# Substitutions in a minibinder against ribonuclease VapC

VapC is a bacterial ribonuclease, the toxin of a toxin–antitoxin pair. The site considered here is a mostly helical surface where aromatic and aliphatic side chains lie among charged and polar ones.

Target sequence: MENRRILIDTSILIDYYRKKDKEKTLLYKLIQNYKLSISTITEFEYIVGFQNKDLDFGYSFLKFVEILDFDSNCVRVSRRIYNDLKKENKLIELPDIFIAATALSNNLKLATFNIQHFERIKELNLIKSL

Starting binder, 81 residues: MLEYMLEKGFSKEEILAAVRARTKRLLKERKDEIQRSGLYFFMANLDRIRKEGKELTPDQIQTLRHIVEYLQEVEESLKAQ

A model of the two together, with the target as the first chain:
Amino acid sequence: MENRRILIDTSILIDYYRKKDKEKTLLYKLIQNYKLSISTITEFEYIVGFQNKDLDFGYSFLKFVEILDFDSNCVRVSRRIYNDLKKENKLIELPDIFIAATALSNNLKLATFNIQHFERIKELNLIKSL
Amino acid sequence: MLEYMLEKGFSKEEILAAVRARTKRLLKERKDEIQRSGLYFFMANLDRIRKEGKELTPDQIQTLRHIVEYLQEVEESLKAQ
């Protein structure tokens, strides 16, 4: 069984919802080729964006993505990323470090529009285009 | 009804065509952007499943169940008013 999984962040989801031509979005193209996953950090960012009237839809949509827990291994990987970036004076926001750690802990590529932050993490494999 | 088609031995192609047709019909009728976003998401998932192998896997069947569940909720909202 081909099991091509990727991790996406909130920027991919925001782009999808904001654009009216859904078929031209990166998310639409990714869904056609990959099974999608998100970190629990992205889960939170996604859900807080819904007003109460749309919350049931928000949760229903999450049934179609794999949600990856932020466990103790993610903490250890996060600490490594944090220290490496701090040493080089290239720190990024903690949520982005946690998302990167989730991808690395699960051996997944990350799809994101926030390339400037994530490319600072050298071991992270970014999906730049299809 | 997805469970009926599975029990009666409908082919992967027949099942996907039926679910796709329901999704596409609702896409024409719904103007709500959030629901339209979900319906497009389902279309992309159906396209992926069609490309992946000859038979439906248990994981693919579960995805179809989630899609049909949502489609039923949208259809019921149309009947309410």

All structures and binding outcomes below are computed predictions, and none comes from an experiment.

The binder's third helix initially lies against the target's Tyr16, Tyr28 and Ile31, and its fourth helix against the target's Phe57 and Phe64. Each candidate is made from the template, the best design so far, and compared with it.

## Tyrosine 70 to glutamate and glutamate 73 to methionine

With these two fourth-helix substitutions, predicted affinity rises sharply. Tyr70 rests against the target's Phe57, whereas Glu70 meets the target's Tyr59 and hydrogen-bonds to both the side chain and backbone of Ser60. Position 73 makes no steady contact before or after. The hydrogen bonds may explain the gain, but the two effects are not separated. This candidate becomes the template.

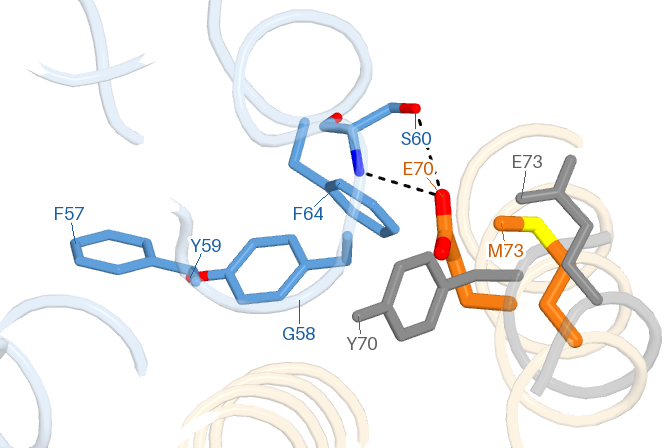
Tyrosine 70 to glutamate and glutamate 73 to methionine near target Phe57, Tyr59 and Ser60, with old side chains gray, new ones orange and target residues blue. Here and below, any dashes link polar atoms that lie close in one sampled model; a bond that most other predictions lack is treated as absent in the text.

## Alanine 44 to lysine and glutamate 52 to glutamine

Predicted affinity falls steeply for this pair, and no reliable binding arrangement emerges. In the template, Ala44 of the third helix fits against the target's Tyr28 and Ile31, while loop residue 52 has no steady contact. A long, charged lysine probably cannot fit that hydrophobic space.

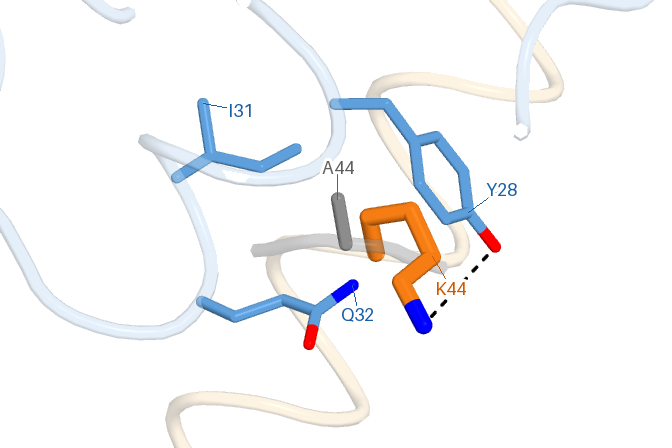
Alanine 44 to lysine beside target Tyr28, Ile31 and Gln32.

## Tyrosine 40 to lysine and glutamate 52 to leucine

These substitutions are predicted to weaken binding greatly. The third helix's Tyr40 lies across the target's Lys22, Glu23 and Tyr28. Lysine would remove that broad ring and bring a like charge near Lys22, although the candidate's placement is too uncertain to confirm this.

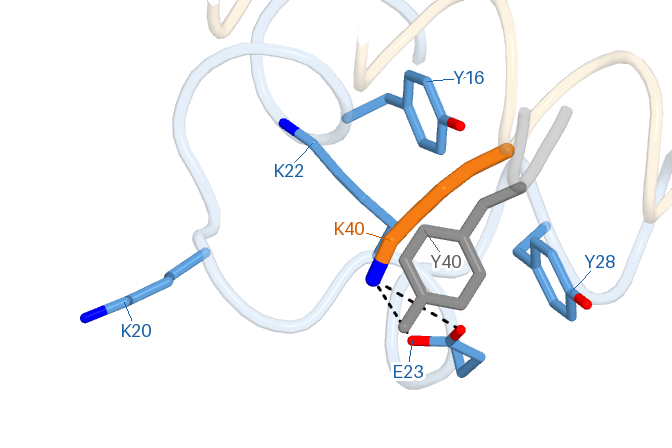
Tyrosine 40 to lysine near target Lys22, Glu23 and Tyr28.

## Serine 37 to threonine and phenylalanine 41 to leucine

Predicted affinity decreases markedly with this third-helix pair. Thr37 keeps the backbone hydrogen bond to the target's Tyr16 and adds packing against Tyr16, Lys22 and Phe57. Leu41 touches the target's Tyr16 and Phe61 but loses phenylalanine's contacts with Ile31, Tyr59 and Phe64. Poorer filling of this hydrophobic patch is one possible cause.

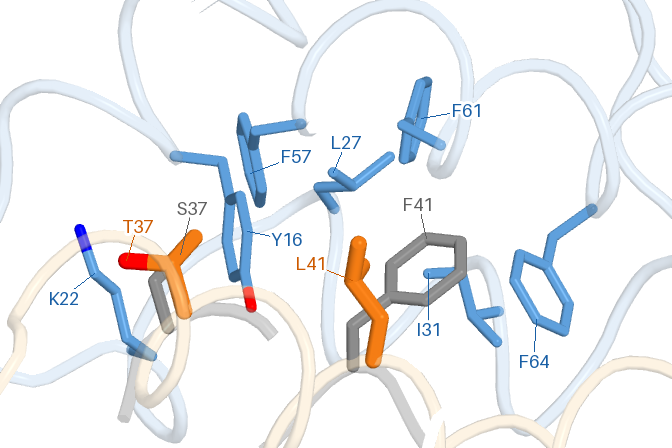
Serine 37 to threonine and phenylalanine 41 to leucine among target Tyr16, Ile31 and Phe61.

## Serine 37 to aspartate and phenylalanine 42 to glutamine

The result is a large fall in predicted affinity. Asp37 forms a salt bridge with the target's Lys22, while Gln42 keeps contact with the target's Phe64 but loses Tyr59. The binder also shifts, suggesting that a new charge pair need not compensate for an altered fit.

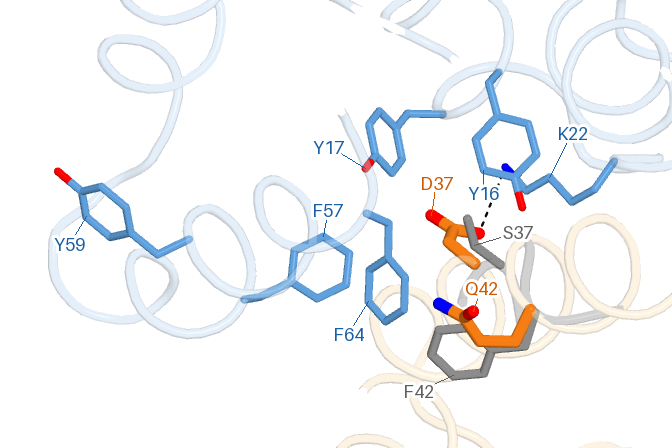
Serine 37 to aspartate and phenylalanine 42 to glutamine near target Lys22, Tyr59 and Phe64.

## Phenylalanine 41 to isoleucine

Isoleucine here is predicted to strengthen binding. Phe41 reaches the target's Ile31, Tyr59, Phe61 and Phe64, whereas Ile41 settles against the target's Tyr16 and Ile31. The compact, branched side chain may fit more comfortably, though the contacts alone do not explain the gain. Ile41 joins Glu70 and Met73 in the template.

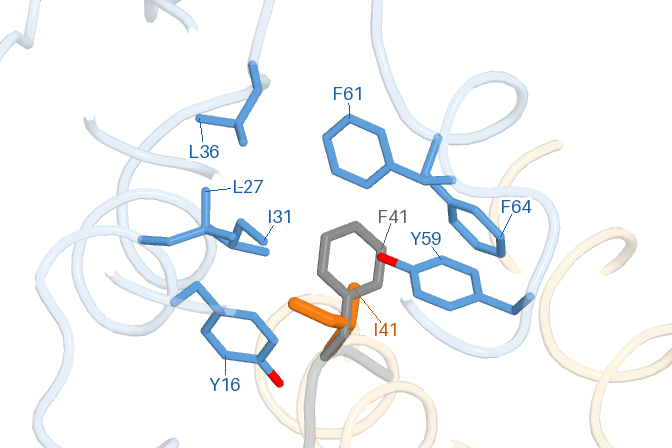
Phenylalanine 41 to isoleucine among target Tyr16, Ile31, Phe61 and Phe64.

## Asparagine 45 to phenylalanine and glutamate 70 to serine

Predicted affinity drops sharply. Phe45 retains the target's Ile31 and adds Phe64, but the short Ser70 loses the hydrogen bond to the target's Ser60. The binder's Tyr40 also leaves the target's Tyr28, and the binder's Asp47 loses its hydrogen bond to the target's Gln32. These losses may outweigh the added packing.

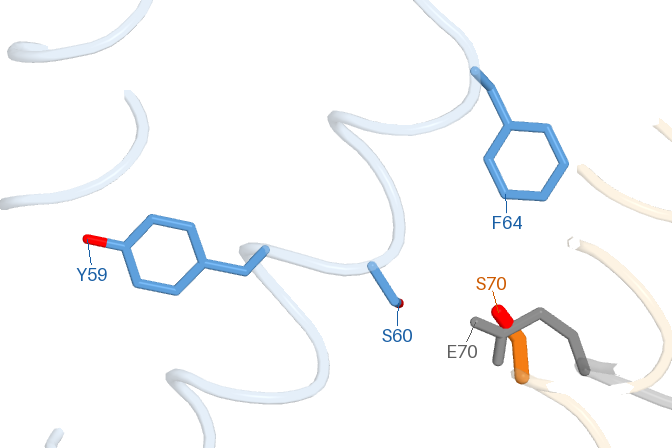
Glutamate 70 to serine near target Ser60 and Phe64.

## Serine 37 to aspartate and glutamate 70 to tyrosine

This combination lowers predicted affinity. Asp37 again pairs with the target's Lys22 and also touches Tyr17. Tyr70 stays against the target's Ser60 but gives up the hydrogen bond to it and the contact with Phe64, which may cost more than the salt bridge returns.

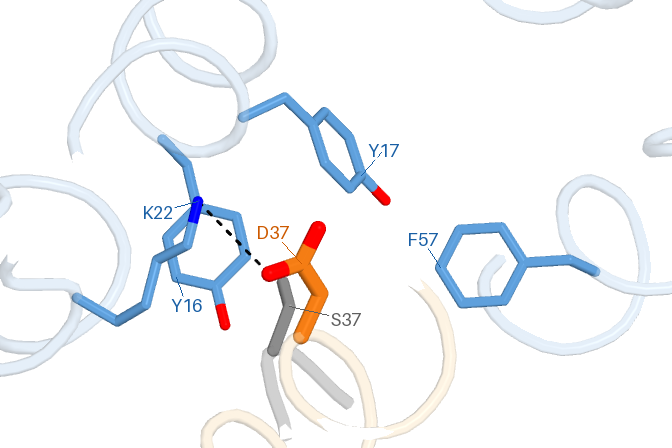
Serine 37 to aspartate beside target Tyr16, Tyr17 and Lys22.

## Glutamate 70 to tyrosine

On its own, Tyr70 is predicted to weaken binding substantially. The ring reaches the target's Phe57, but the hydrogen bond to Ser60 and the contact with Phe64 disappear, so glutamate appears better suited to this template. The preceding candidate's milder decline suggests that Asp37 is not the liability there.

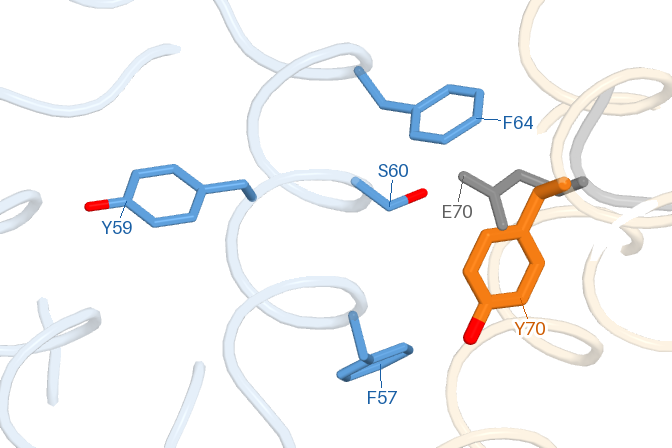
Glutamate 70 to tyrosine near target Phe57, Ser60 and Phe64.

## Tyrosine 40 to serine and glutamine 60 to tyrosine

A large decrease in predicted affinity follows. Ser40 touches only the target's Lys22, losing Glu23 and Tyr28, and the binder's Arg48 parts from the target's Tyr34. Binder position 60, in the fourth helix, has no steady contact either way, so the missing ring at 40 is the likelier cause.

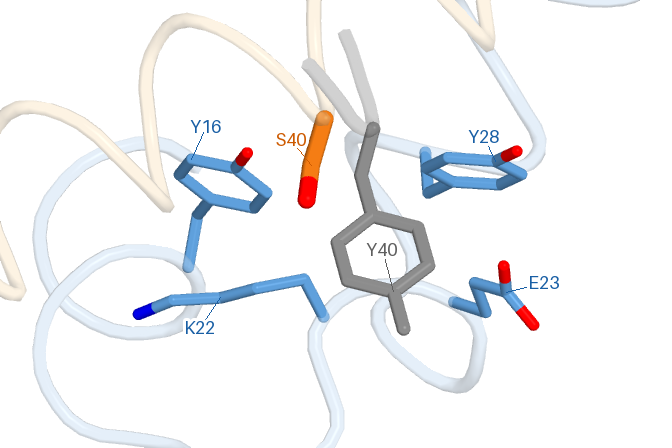
Tyrosine 40 to serine near target Lys22, Glu23 and Tyr28.

## Alanine 44 to isoleucine and glutamate 52 to glutamine

Predicted affinity falls far below the template's. Ile44 keeps alanine's partners and adds the target's Tyr16, but the binder shifts, and its Tyr40 loses the target's Glu23 and Tyr28. Gln52 gives up a contact with the target's Asn3. Together with the lysine candidate, this suggests that even hydrophobic bulk crowds position 44, although both also carry Gln52.

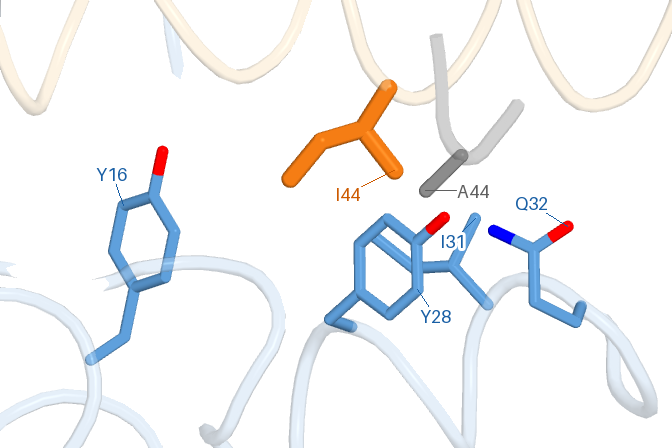
Alanine 44 to isoleucine beside target Tyr16, Tyr28 and Ile31.

## Aspartate 59 to glutamate and threonine 63 to lysine

This fourth-helix pair is predicted to weaken binding severely, and the candidate cannot be placed with confidence. In the template, Asp59 forms a salt bridge with the target's Lys35, and Thr63 rests on the target's Phe64. Glutamate preserves the charge, so lysine beside the aromatic ring may be the more disruptive change.

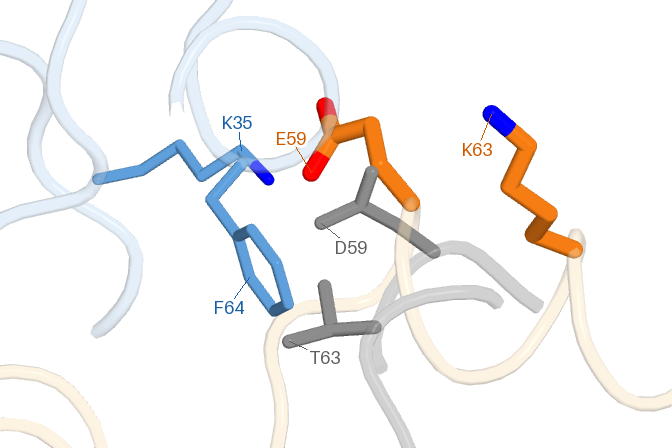
Aspartate 59 to glutamate and threonine 63 to lysine, superimposed on the template's pose, near target Lys35 and Phe64.

## Phenylalanine 42 to arginine and methionine 43 to leucine

Changing these third-helix neighbors greatly decreases predicted affinity. Arg42 retains the target's Phe64 and hydrogen-bonds to its Ser60, while the binder's Glu70 loses its own bond to that serine. Leu43, like methionine, only grazes the target's Tyr28. Arginine may therefore be displacing a useful interaction.

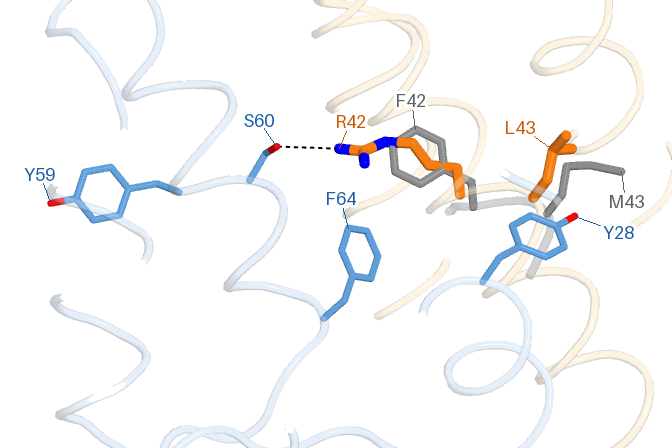
Phenylalanine 42 to arginine and methionine 43 to leucine near target Tyr28, Ser60 and Phe64.

## Phenylalanine 42 to asparagine and glutamate 70 to tyrosine

Predicted affinity increases with this pair. Asn42 largely withdraws from the target's Phe64, and Tyr70 trades glutamate's hydrogen bond for packing against the target's Phe57 and Ser60. The binder's Ile34 gains the target's Tyr17 and Phe50.

Because Tyr70 alone is unfavorable, Asn42 makes the difference in this setting. Perhaps rings at both 42 and 70 hinder the fit, and a smaller residue at 42 lets the helices settle. Both substitutions enter the template.

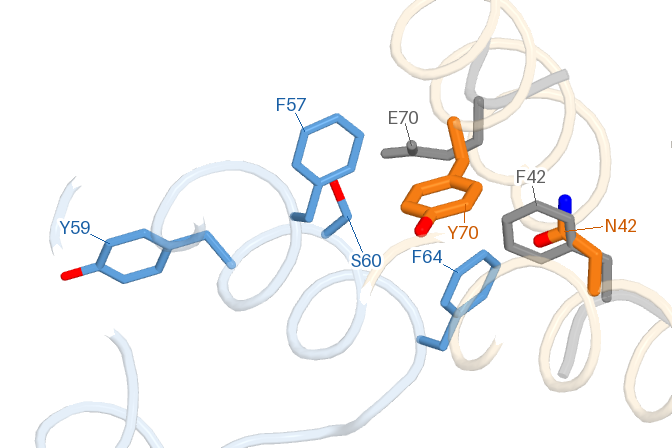
Phenylalanine 42 to asparagine and glutamate 70 to tyrosine near target Phe57, Ser60 and Phe64.

## Tyrosine 70 to leucine and serine 77 to valine

Predicted affinity is essentially unchanged. Leu70 keeps the target's Phe57 but loses Ser60, while the binder's Val77, Val74 and Ile34 close in on that same ring. Several aliphatic contacts appear to make up for the tyrosine. The template stays as it is.

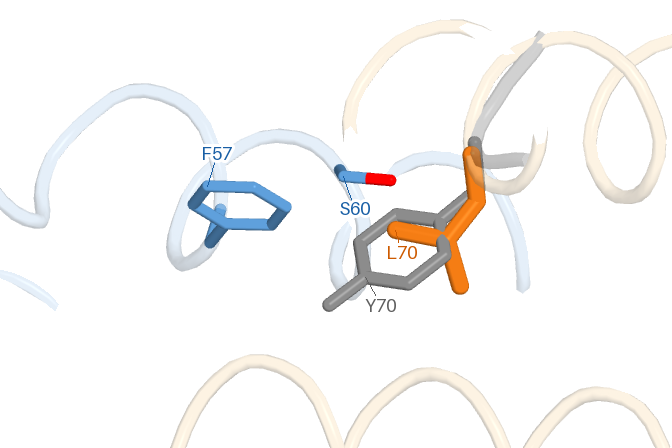
Tyrosine 70 to leucine beside target Phe57 and Ser60.

## Isoleucine 34 to glutamate

With glutamate at this early third-helix position, predicted affinity falls steeply. Ile34 lies against the target's Tyr17, Phe50 and Asp54. Glu34 exchanges those two rings for the target's Phe57 and puts negative charge beside Asp54, and the binder shifts. Repulsion and lost hydrophobic packing probably both contribute.

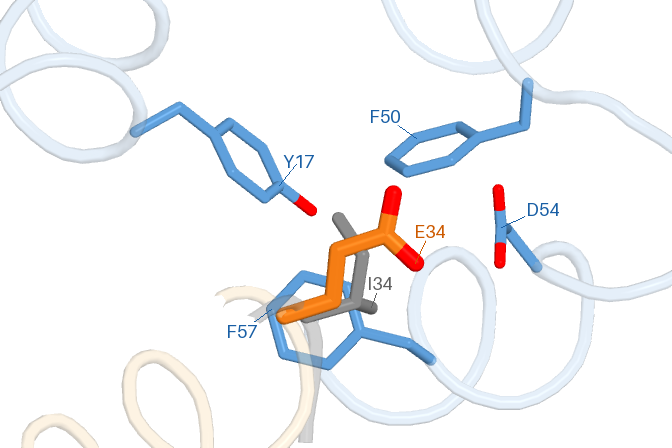
Isoleucine 34 to glutamate among target Tyr17, Phe50, Asp54 and Phe57.

## Serine 37 to tyrosine and arginine 48 to valine

These changes are predicted to weaken binding considerably. Tyr37 still touches the target's Tyr16 and Tyr17 but loses the hydrogen bonds to Tyr16 and Lys22. Farther along the helix, Val48 lacks arginine's hydrogen bond to the target's Ile31 backbone and its contact with Tyr34. Either loss of polar anchoring could be responsible.

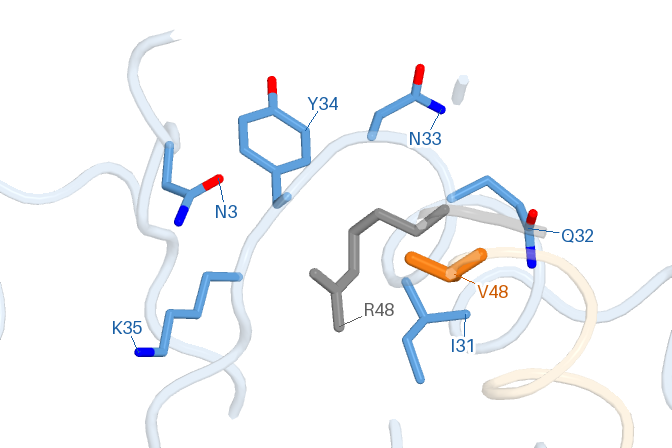
Arginine 48 to valine near target Ile31, Gln32 and Tyr34.

## Isoleucine 41 to methionine and glutamate 69 to glutamine

Predicted affinity decreases for this candidate. Met41 remains in the hydrophobic patch, gaining the target's Tyr17 but losing Phe64. In the fourth helix, Gln69 replaces a salt bridge to the target's Lys63 with a hydrogen bond, and the binder's Asp59 loses its bridge to the target's Lys35. Reduced charge pairing may matter as much as the altered packing.

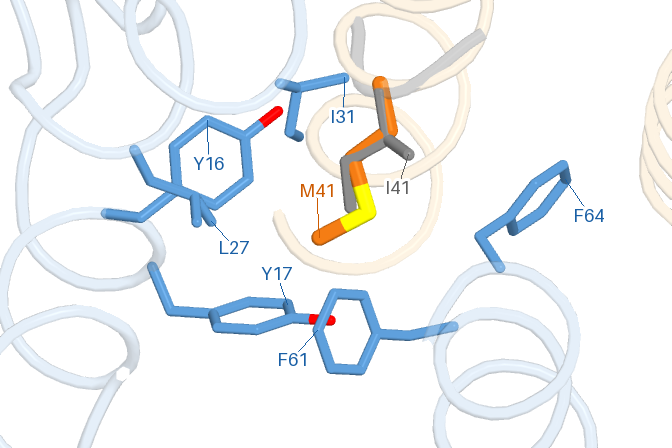
Isoleucine 41 to methionine among target Tyr16, Tyr17, Ile31 and Phe64.

## Isoleucine 34 to glutamate and aspartate 59 to glutamate

The two glutamates bring a large fall in predicted affinity. Glu59 preserves the salt bridge with the target's Lys35, whereas Glu34 again approaches the target's Asp54 and loses Tyr17. Since Glu34 is strongly unfavorable alone, it is the probable cause.

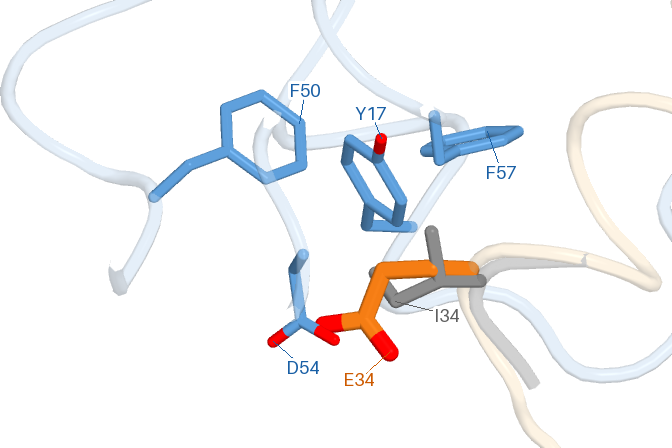
Isoleucine 34 to glutamate near target Tyr17, Phe50 and Asp54.

## What VapC wants from a binder

The best design is the candidate that combines Asn42 with Tyr70. It differs from the start by phenylalanine 41 to isoleucine, phenylalanine 42 to asparagine and glutamate 73 to methionine. Its predicted affinity is far higher, and its interface is modelled with confidence, with Met73 now against the target's Asp56 and Phe57.

Final sequence: MLEYMLEKGFSKEEILAAVRARTKRLLKERKDEIQRSGLYINMANLDRIRKEGKELTPDQIQTLRHIVEYLQMVEESLKAQ

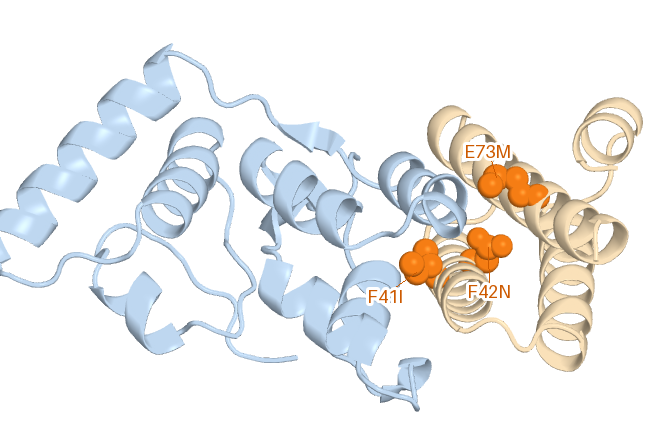
The final complex, with the target pale blue, the binder pale orange and side chains that differ from the start as orange spheres.

The predictions favor a third helix with closely fitted hydrophobic side chains: isoleucine at 34 against the target's Tyr17 and Phe50, tyrosine at 40 and a small alanine at 44 against the target's Tyr28, and isoleucine at 41 against the target's Tyr16 and Ile31. The binder's Ser37 and Arg48 supply hydrogen bonds, while its Asp59 and Glu69 pair with target lysines.

Binder positions 42 and 70 are best chosen together. Glutamate at 70 is favored alongside Phe42, but a small, polar Asn42 with Tyr70 does better, and Leu70 with Val77 then serves about equally well.

The predictions disfavor negative charge at binder position 34. On the less direct evidence of paired substitutions, they also disfavor losing the ring at 40, adding bulk at 44, and placing positive charge at 42 or 63.